The surface that this binder covers is largely one face of a helix, with a loop at either end and the target's C-terminal tail alongside. It is acidic at one end, has an exposed aromatic ring in the middle, and turns polar and then nonpolar at the other end. It belongs to a DUF302 domain-containing protein from Rhodobacterales. The binder is a minibinder of 88 residues, and two of its helices make the contact.

Target sequence: MGASAALAQETAVAYAFDGTFEDAAFAVETAITNRGLVIDYISHVGEMLNRTGADVGSDIVLFDEADIYVFCSAVLSRRAMEADPLNIAFCPYGIFVAERDGQVTIGYRTYPDGPMDEVEALLDDIAREAAGS

Starting binder sequence: SAEERHERQVKALKKFIRDLSREYRRRYLEALASAEASEEAIEELAATLRILAFIYQYVSKYGKRLSDRAKYAILVILEAFKRAFEAQ

The two are predicted to dock like this:
């Protein structure tokens, strides 16, 4: 185990990050783009949840901050959809960075076993590199 | 206070690195997409990005203990990369 321990559940894998949210965000951005991958957009899910809490009658703060870095891989996406075109349902790919109660994590969603295994491996490589594992 | 000034300086260095890295990264990704970019130009951009990421990691890990001399040395290096970026 490197600098971070993995937190795994049925739907996601997350690694603890020792540092600030901004440090983790930069690490994720770097890990994605150093592989020649293009970040299509950044989903500011934490800001959206915090901004809309009153509208839905909630005073629960879920995240101090949370962003999802969204990207594709032309090769992996084509391979997955050639195996089964309905794998379009699993696009695009994302790495999340979340701060909750002062703890920063970097993670990604899991996929059913099969053609998405290589995408999941790529996401894990990115997340582990960013977390310093 | 001196501690507050130090923290602002470290934060400013990290912002400088992030902003500069994003500029270089845009150029790197454009070069990867171009049929006309040389392999040498692509590798120089990749190497620069690795160096900037390393400096960011160093400042993030050791920022509380950076001397004024270390902060200045880092700034000089960052300014050199910025001038190199602008010269192209």
């Amino acid at each position: 185990m490197g600098a971070s321990a993995a937190l795994a559940q049925e739907t996601a894998v997350a690694y603890a990050f020792d540092g600030t949210f901004e440090d983790a965000a930069f690490a994720v951005e770097t890990a994605i783009t150093n592989r020649g991958l293009v970040i299509d957009y950044i989903s500011h899910v934490g800001e959206m949840l915090n901004r809309t809490g009153a509208d839905v009658g909630s005073d629960i703060v879920l995240f101090d901050e949370a962003d999802i870095y969204v990207f594709c891989s032309a090769v992996l996406s084509r391979r997955a959809m050639e195996a089964d075109p309905l794998n379009i349902a699993f696009c695009p790919y994302g790495i999340f960075v979340a701060e909750r109660d002062g703890q920063v994590t970097i993670g990604y969603r899991t996929y059913p076993d099969g053609p998405m295994d290589e995408v999941e491996a790529l996401l894990d490589d990115i997340a582990r590199e960013a977390a310093g594992s | 206070s001196a501690e507050e000034r130090h923290e602002r300086q470290v934060k400013a260095l990290k912002k400088f690195i992030r902003d500069l890295s994003r500029e270089y990264r845009r150029r790197y990704l454009e070069a990867l997409a171009s049929a006309e970019a040389s392999e040498e130009a692509i590798e120089e951009l990749a190497a620069t990005l690795r160096i900037l990421a390393f400096i960011y990691q160093y400042v993030s890990k050791y920022g509380k203990r950076l001397s004024d001399r270390a902060k200045y040395a880092i700034l000089v290096i960052l300014e050199a990369f910025k001038r190199a970026f602008e010269a192209q």

On the target, Glu22, Asp23 and Glu29 supply negative charge, Phe26 supplies the ring, and Thr30, Thr33 and Asn34 form the polar stretch before Gly36, Leu37 and Val38. Phe17 and Asp18 lie in the loop before the helix, and Glu129 and Ala130 in the tail. On the binder's first helix, Lys14 forms a salt bridge with target Asp23, Arg18 with Glu22, and Arg22 and Arg25 with Glu29. Arg18 and Ser21 also touch Phe26, and Leu29 rests on Gly36. On the second helix, Tyr56 and Ser60 both hydrogen-bond to Asp23, and Tyr56 also lies against Phe26.

All structures and binding outcomes here are model predictions, so experiments might show something different. Each mutant is built on the current lead, the best design so far, and replaces it only if it is predicted to bind better.

The first mutant carries Tyr56Trp, in the binder's second helix. Assuming the binder acquires this change, its complex with the target is predicted to be less stable, so the starting design remains the current lead. Tyr56 contacts target Asp23 and Phe26, whereas the model cannot place Trp56 reliably. Trp is the bulkier aromatic, and it may simply not fit.

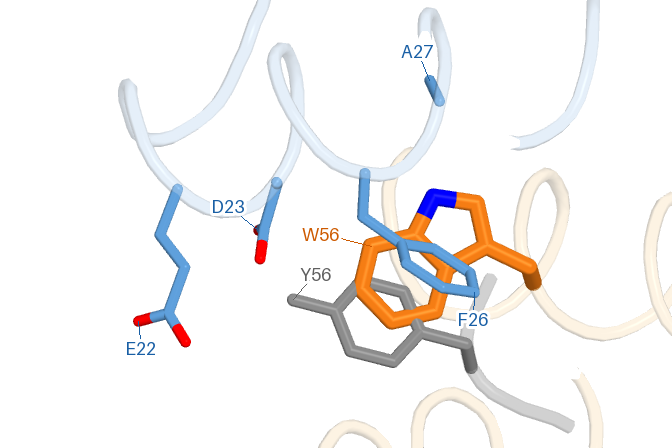
Close-up of Tyr56Trp, with the old side chain in gray, the new one in orange and target residues including Asp23 and Phe26 in blue. Throughout, dashed lines are the polar contacts of just the one model drawn; some don't hold up in repeat predictions, and the text doesn't count them.

The next mutant carries Lys14His, near the start of the interface on the first helix. Its affinity for the target is estimated to be far lower than that of the current lead, which stays. Lys14 pairs with target Asp23, and His14 has no dependable position. His is mostly neutral at physiological pH, so the likely cost is a lost charge opposite an acidic residue.

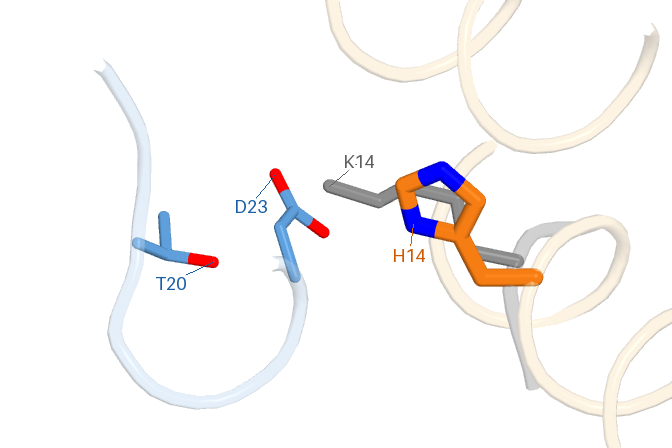
Close-up of Lys14His beside target residues Thr20 and Asp23.

Tyr56Val returns to the second helix. With this change, predicted binding comes out far weaker than for the current lead, which is kept. The contacts of Tyr56 with target Asp23 and Phe26 give way to a side chain whose placement is uncertain. Val is small and has no ring to set against Phe26, which probably matters here.

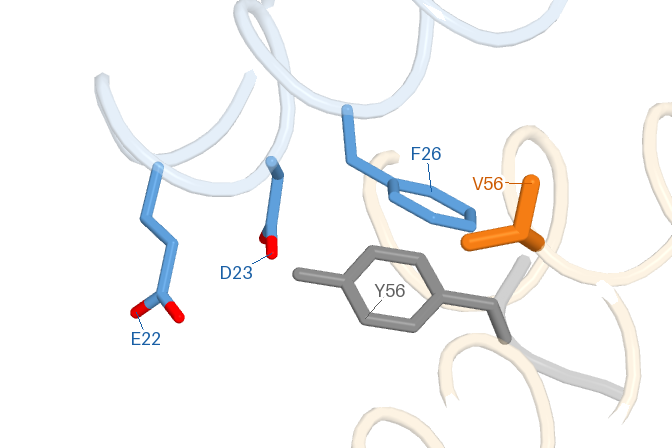
Close-up of Tyr56Val near target residues Glu22, Asp23 and Phe26.

Ala53Glu and Tyr56Gly come together in one mutant. With both in place, the binder plausibly binds the target much worse, according to the model, and the current lead is unchanged. Ala53 only grazes target Phe26 and Thr30, while Tyr56 makes the fuller contacts; neither replacement is positioned with confidence. Gly56 has no side chain to offer Phe26, but the pair cannot show how much each change contributes.

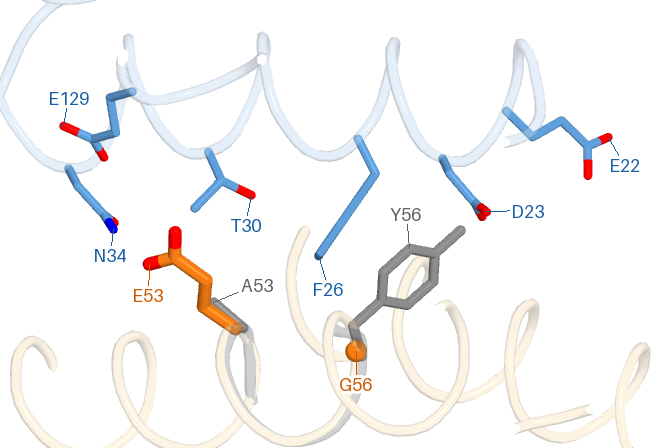
Close-up of Ala53Glu and Tyr56Gly, laid onto the earlier design's pose, with target residues including Asp23, Phe26 and Thr30.

Tyr56Arg puts a positive charge at the same position. Computed against the current lead, the outcome is strongly negative for binding, and the lead stands. An Arg might be expected to suit target Asp23 and Glu22, yet the model finds no trustworthy place for it. Charge does not seem to make up for the lost aromatic ring.

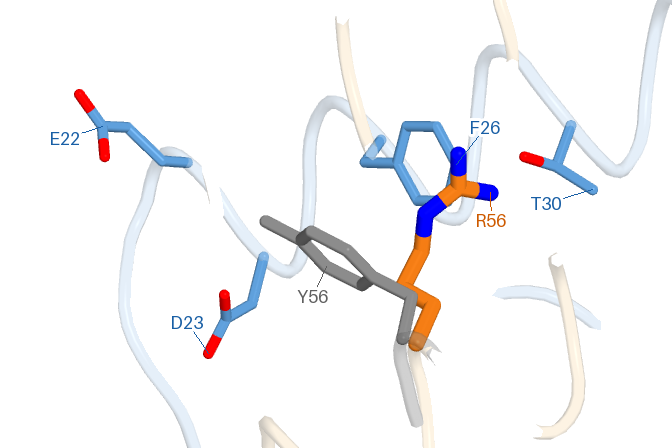
Close-up of Tyr56Arg, laid onto the earlier design's pose, near target residues Glu22, Asp23 and Phe26.

Ser60Val lies one helical turn further along the second helix. Assuming the binder acquires this change, the complex is predicted to be more stable, and the mutant becomes the current lead. Ser60 hydrogen-bonds to target Asp23; Val60 gives up that bond and rests against the same residue instead. Arg22 of the binder also gains contact with Phe26. Val's larger, nonpolar surface may be what helps, though contact with an acidic residue does not make this obvious.

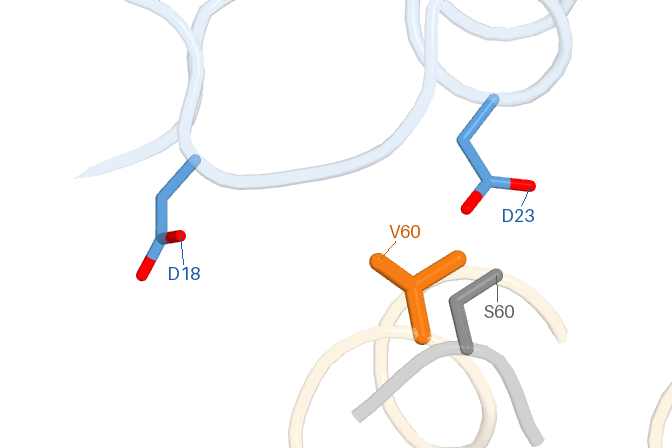
Close-up of Ser60Val near target residues Asp18 and Asp23.

Arg18Lys swaps one basic residue for another on the first helix. The variant's affinity for the target is estimated to be lower than that of the current lead, which is retained. Arg18 forms a salt bridge with target Glu22 and lies against Phe26; Lys18 keeps only the contact with Phe26. Both carry a positive charge, so the loss probably reflects how well each side chain can reach and pair with Glu22.

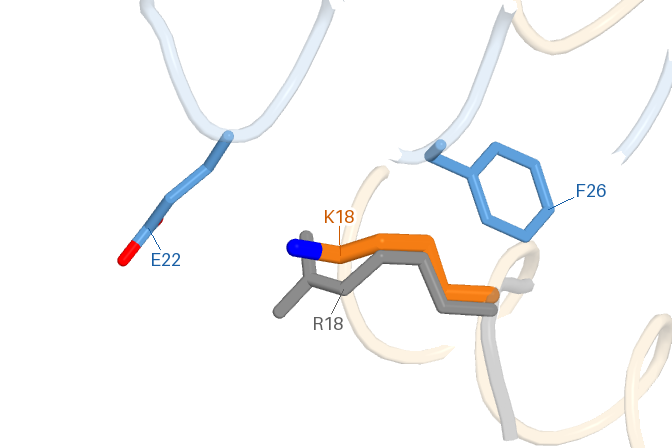
Close-up of Arg18Lys with target residues Glu22 and Phe26.

Leu49Gln is at the far end of the second helix's contact surface. With this change, predicted binding comes out weaker than for the current lead, so it is not carried forward. Both Leu49 and Gln49 make only marginal contact with target Asn34, so the contacts do not account for the result. Replacing a nonpolar side chain with a polar one may carry a cost of its own.

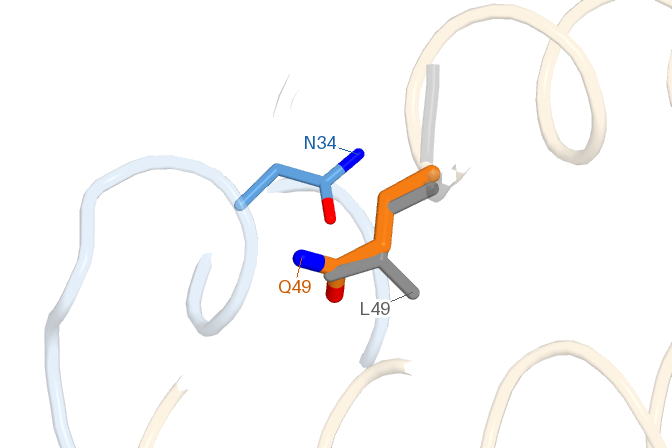
Close-up of Leu49Gln beside target residue Asn34.

Tyr56Lys tries the other long basic side chain at position 56. With it in place, the binder plausibly binds the target much worse, by the model's estimate, and the current lead holds. The contacts with target Asp23 and Phe26 are replaced by a Lys with no settled position. As with Arg, a flexible charged chain appears to be a poor substitute for an aromatic ring.

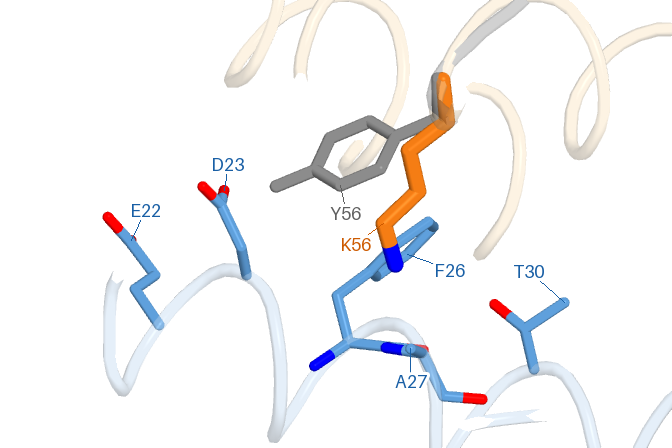
Close-up of Tyr56Lys, laid onto the earlier design's pose, near target residues Asp23, Phe26 and Thr30.

Arg18Glu reverses the charge at position 18. Computed against the current lead, the outcome is strongly negative for binding, and the lead remains. Arg18 has its salt bridge with target Glu22 and its contact with Phe26, while Glu18 cannot be located with confidence. Two negative charges facing each other should repel, which is the likely reason.

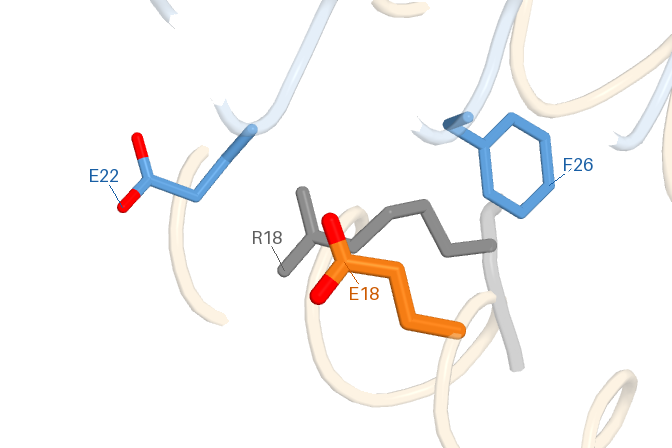
Close-up of Arg18Glu with target residues Glu22 and Phe26.

Arg25Gln falls in the middle of the first helix's contact surface. Assuming the binder acquires this change, the complex is predicted to be far more stable, and the mutant becomes the current lead. Arg25 forms a salt bridge with target Glu29 and hydrogen bonds to Thr30 and Thr33. Gln25 loses the salt bridge but hydrogen-bonds to Thr30 and Asn34 and still touches Thr33. Elsewhere, Leu29 of the binder gains contact with Val38, and Leu49 with Asn34. A shorter, uncharged side chain may sit more easily in this polar stretch.

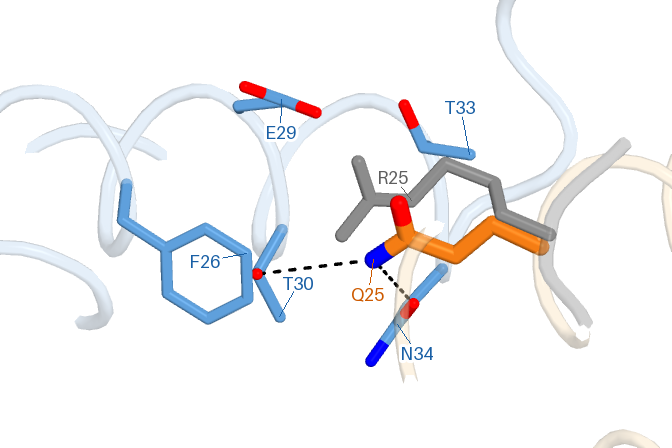
Close-up of Arg25Gln among target residues Glu29, Thr30, Thr33 and Asn34.

Arg18Ala and Tyr56Val are combined in the next mutant. Its affinity for the target is estimated to be far lower than that of the current lead, which stays in place. Arg18 and Tyr56 both touch target Phe26, and they also bind Glu22 and Asp23 respectively; the model is unsure where either replacement sits. Two small nonpolar residues offer neither charge nor ring, but their separate costs cannot be read from this pair.

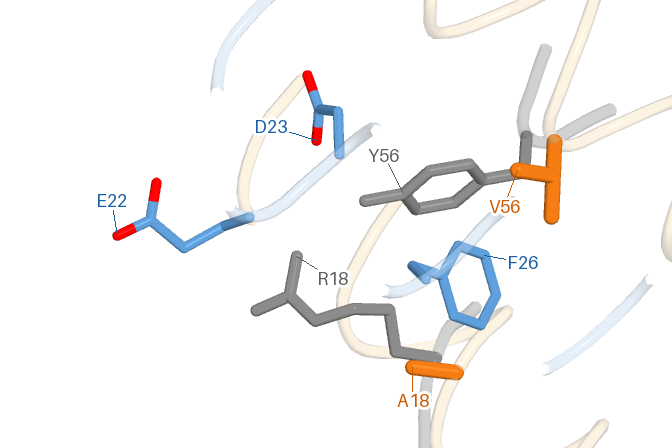
Close-up of Arg18Ala and Tyr56Val near target residues Glu22, Asp23 and Phe26.

Lys14Leu and Leu49Tyr change both helices at once. With the two together, predicted binding comes out far weaker than for the current lead, which is kept. Lys14 forms its salt bridge with target Asp23 and Leu49 lies against Asn34, whereas neither Leu14 nor Tyr49 has a clear pose. Leu cannot pair with an acidic residue, a plausible part of the loss, but the share due to Tyr49 is unknown.

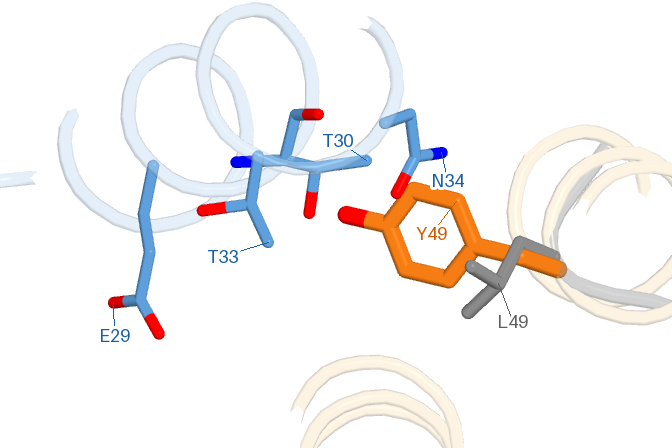
Close-up of Leu49Tyr, laid onto the earlier design's pose, near target residues Thr30, Thr33 and Asn34.

Glu23Ala is on the first helix but outside the contact surface. With this change, the binder plausibly binds the target about the same, on the model's reckoning, and the current lead is not replaced. Neither Glu23 nor Ala23 has a lasting contact with the target, which fits the lack of effect.

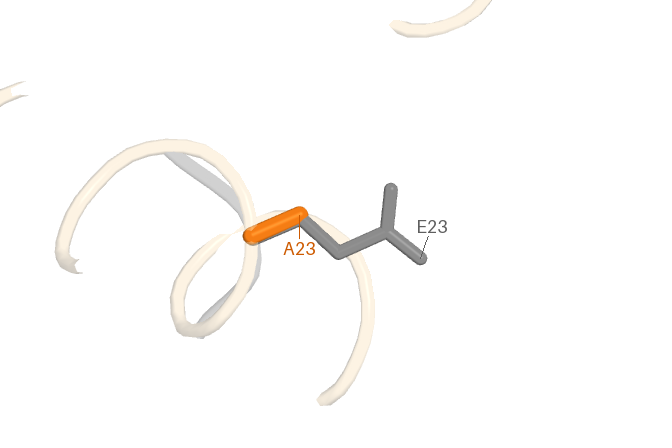
Close-up of Glu23Ala, with no target residue near enough to be drawn.

Ser21Thr and Tyr56Phe arrive as a pair. Computed against the current lead, the outcome is positive for binding, and the double mutant becomes the current lead. Thr21 keeps the contact of Ser21 with target Phe26. Phe56 loses the hydrogen bond of Tyr56 to Asp23 but still lies against both Asp23 and Phe26. Gln57 of the binder gains a hydrogen bond to the backbone of Ala130, and Val60 gains contact with Phe17, while Gln25 loses its bond to Thr30. Phe retains the aromatic ring, which may be why the lost bond is tolerated, but the gain cannot be assigned to either change.

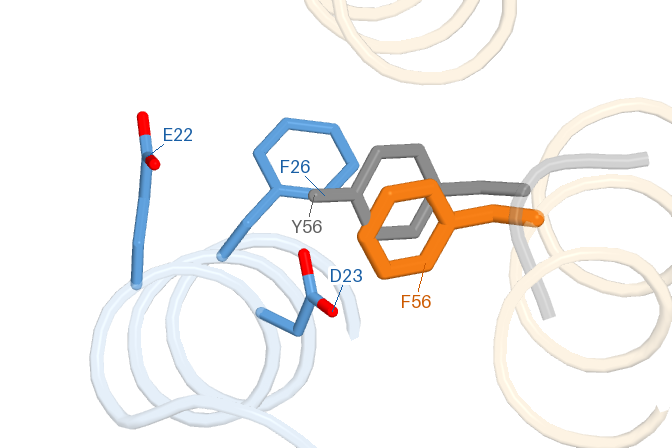
Close-up of Tyr56Phe with target residues Glu22, Asp23 and Phe26.

Arg22Tyr and Gln25Leu alter neighboring turns of the first helix. Assuming the binder acquires both, the complex is predicted to be far less stable, so the current lead continues. Arg22 forms a salt bridge with target Glu29 and touches Phe26; Gln25 touches Thr33 and hydrogen-bonds to Asn34. Neither new side chain is placed convincingly. Losing the positive charge opposite Glu29 may well contribute, but the pair does not separate the two effects.

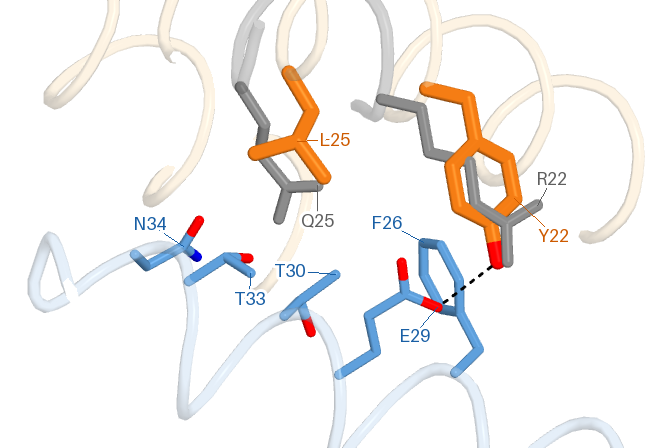
Close-up of Arg22Tyr and Gln25Leu among target residues Phe26, Glu29, Thr33 and Asn34.

Gln25Ala trims position 25 back to a methyl group. The variant's affinity for the target is estimated to be close to that of the current lead, which is kept. Gln25's hydrogen bond to target Asn34 disappears, and Ala25 only brushes Thr33. Leu49 also loses its contact with Asn34, but Arg22 gains one with Glu29 and Leu32 one with Gly36. These shifts may offset one another, and Gln25's own contacts look dispensable.

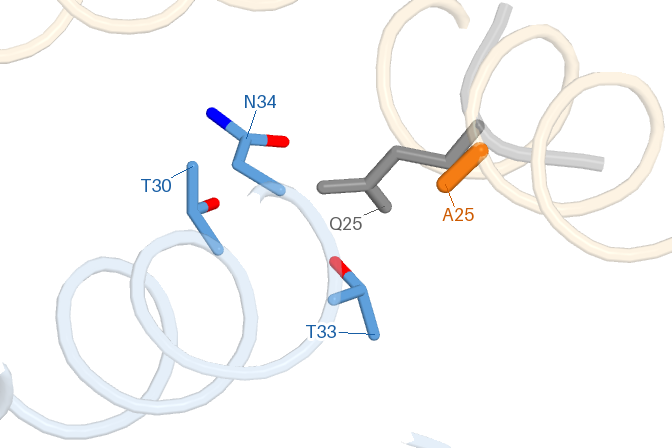
Close-up of Gln25Ala near target residues Thr30, Thr33 and Asn34.

Leu29Tyr is at the nonpolar end of the first helix. With this change, predicted binding comes out far weaker than for the current lead, which is retained. Leu29 lies against target Thr33 and Gly36; Tyr29 keeps both contacts and adds hydrogen bonds to the backbone of Thr33 and Leu37. Contacts alone would not predict this loss. Tyr is larger and more polar than Leu, and crowding is one possible explanation.

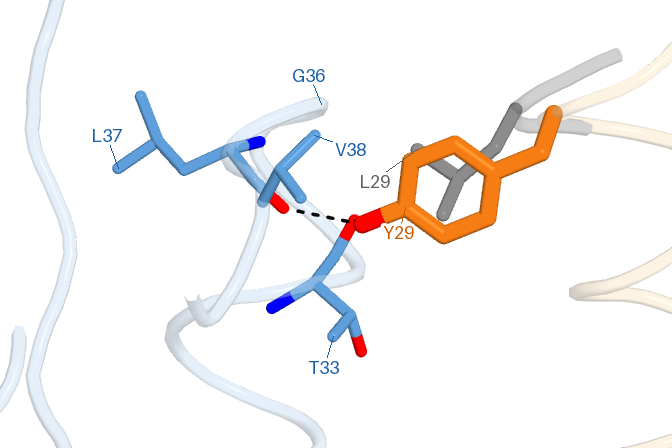
Close-up of Leu29Tyr with target residues Thr33, Gly36, Leu37 and Val38.

Leu49Ala shortens the side chain at position 49. With this change in place, the binder plausibly binds the target about equally well, as far as the model can tell, and the current lead is unchanged. Leu49 touches target Asn34 with its side chain, whereas residue 49's own backbone hydrogen-bonds to Asn34 once Ala is there. Tyr28 of the binder also gains contact with Gly36. Ala remains nonpolar, and little seems to depend on the larger side chain.

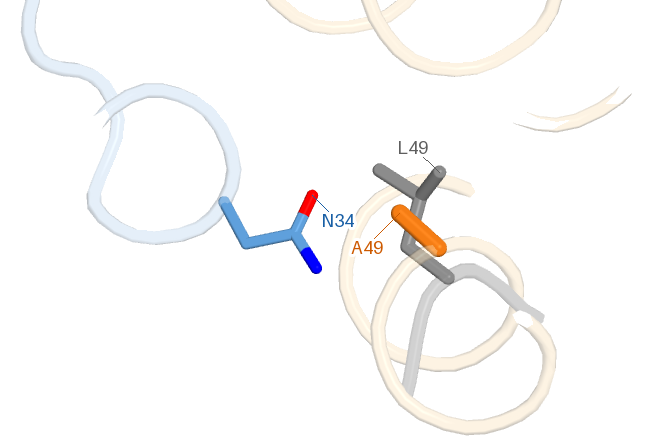
Close-up of Leu49Ala beside target residue Asn34.

The best design overall is therefore the double mutant with Ser21Thr and Tyr56Phe, which also carries Ser60Val and Arg25Gln. It is predicted to bind far better than the starting design.

Final binder sequence: SAEERHERQVKALKKFIRDLTREYQRRYLEALASAEASEEAIEELAATLRILAFIFQYVVKYGKRLSDRAKYAILVILEAFKRAFEAQ

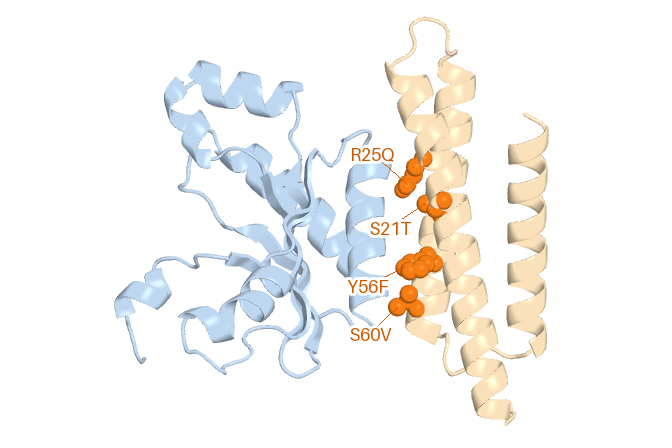
The whole final complex, with the target in pale blue, the binder in pale orange and the side chains that differ from the start as orange spheres.

For this target, the predictions favor a binder with basic residues facing the acidic end of the helix. Lys14 opposite Asp23 and Arg18 opposite Glu22 are the best supported: His at 14 and Glu at 18 are both predicted to be very costly, and even Lys at 18 falls short of Arg. Arg22 opposite Glu29 looks worth keeping, but it is tested only alongside a change at 25.

Position 56 calls for an aromatic side chain of moderate size against Phe26 and Asp23. Tyr serves, and Phe appears in the best design, though its effect is not separated from that of Thr21. Trp is predicted to be worse, and Val, Arg and Lys much worse. At position 60, nonpolar Val is favored over Ser.

More charge is not always better. At position 25, facing Thr33 and Asn34, uncharged Gln is strongly favored over Arg, and Ala does about as well as Gln. Position 29 favors Leu, with Tyr best avoided despite its extra hydrogen bonds. Position 49 tolerates Leu or Ala but not Gln. The broader lesson is to match charge to the acidic residues, keep a well-fitting ring near Phe26, and avoid bulk or needless charge toward the far end, remembering that a longer list of contacts does not guarantee a better prediction.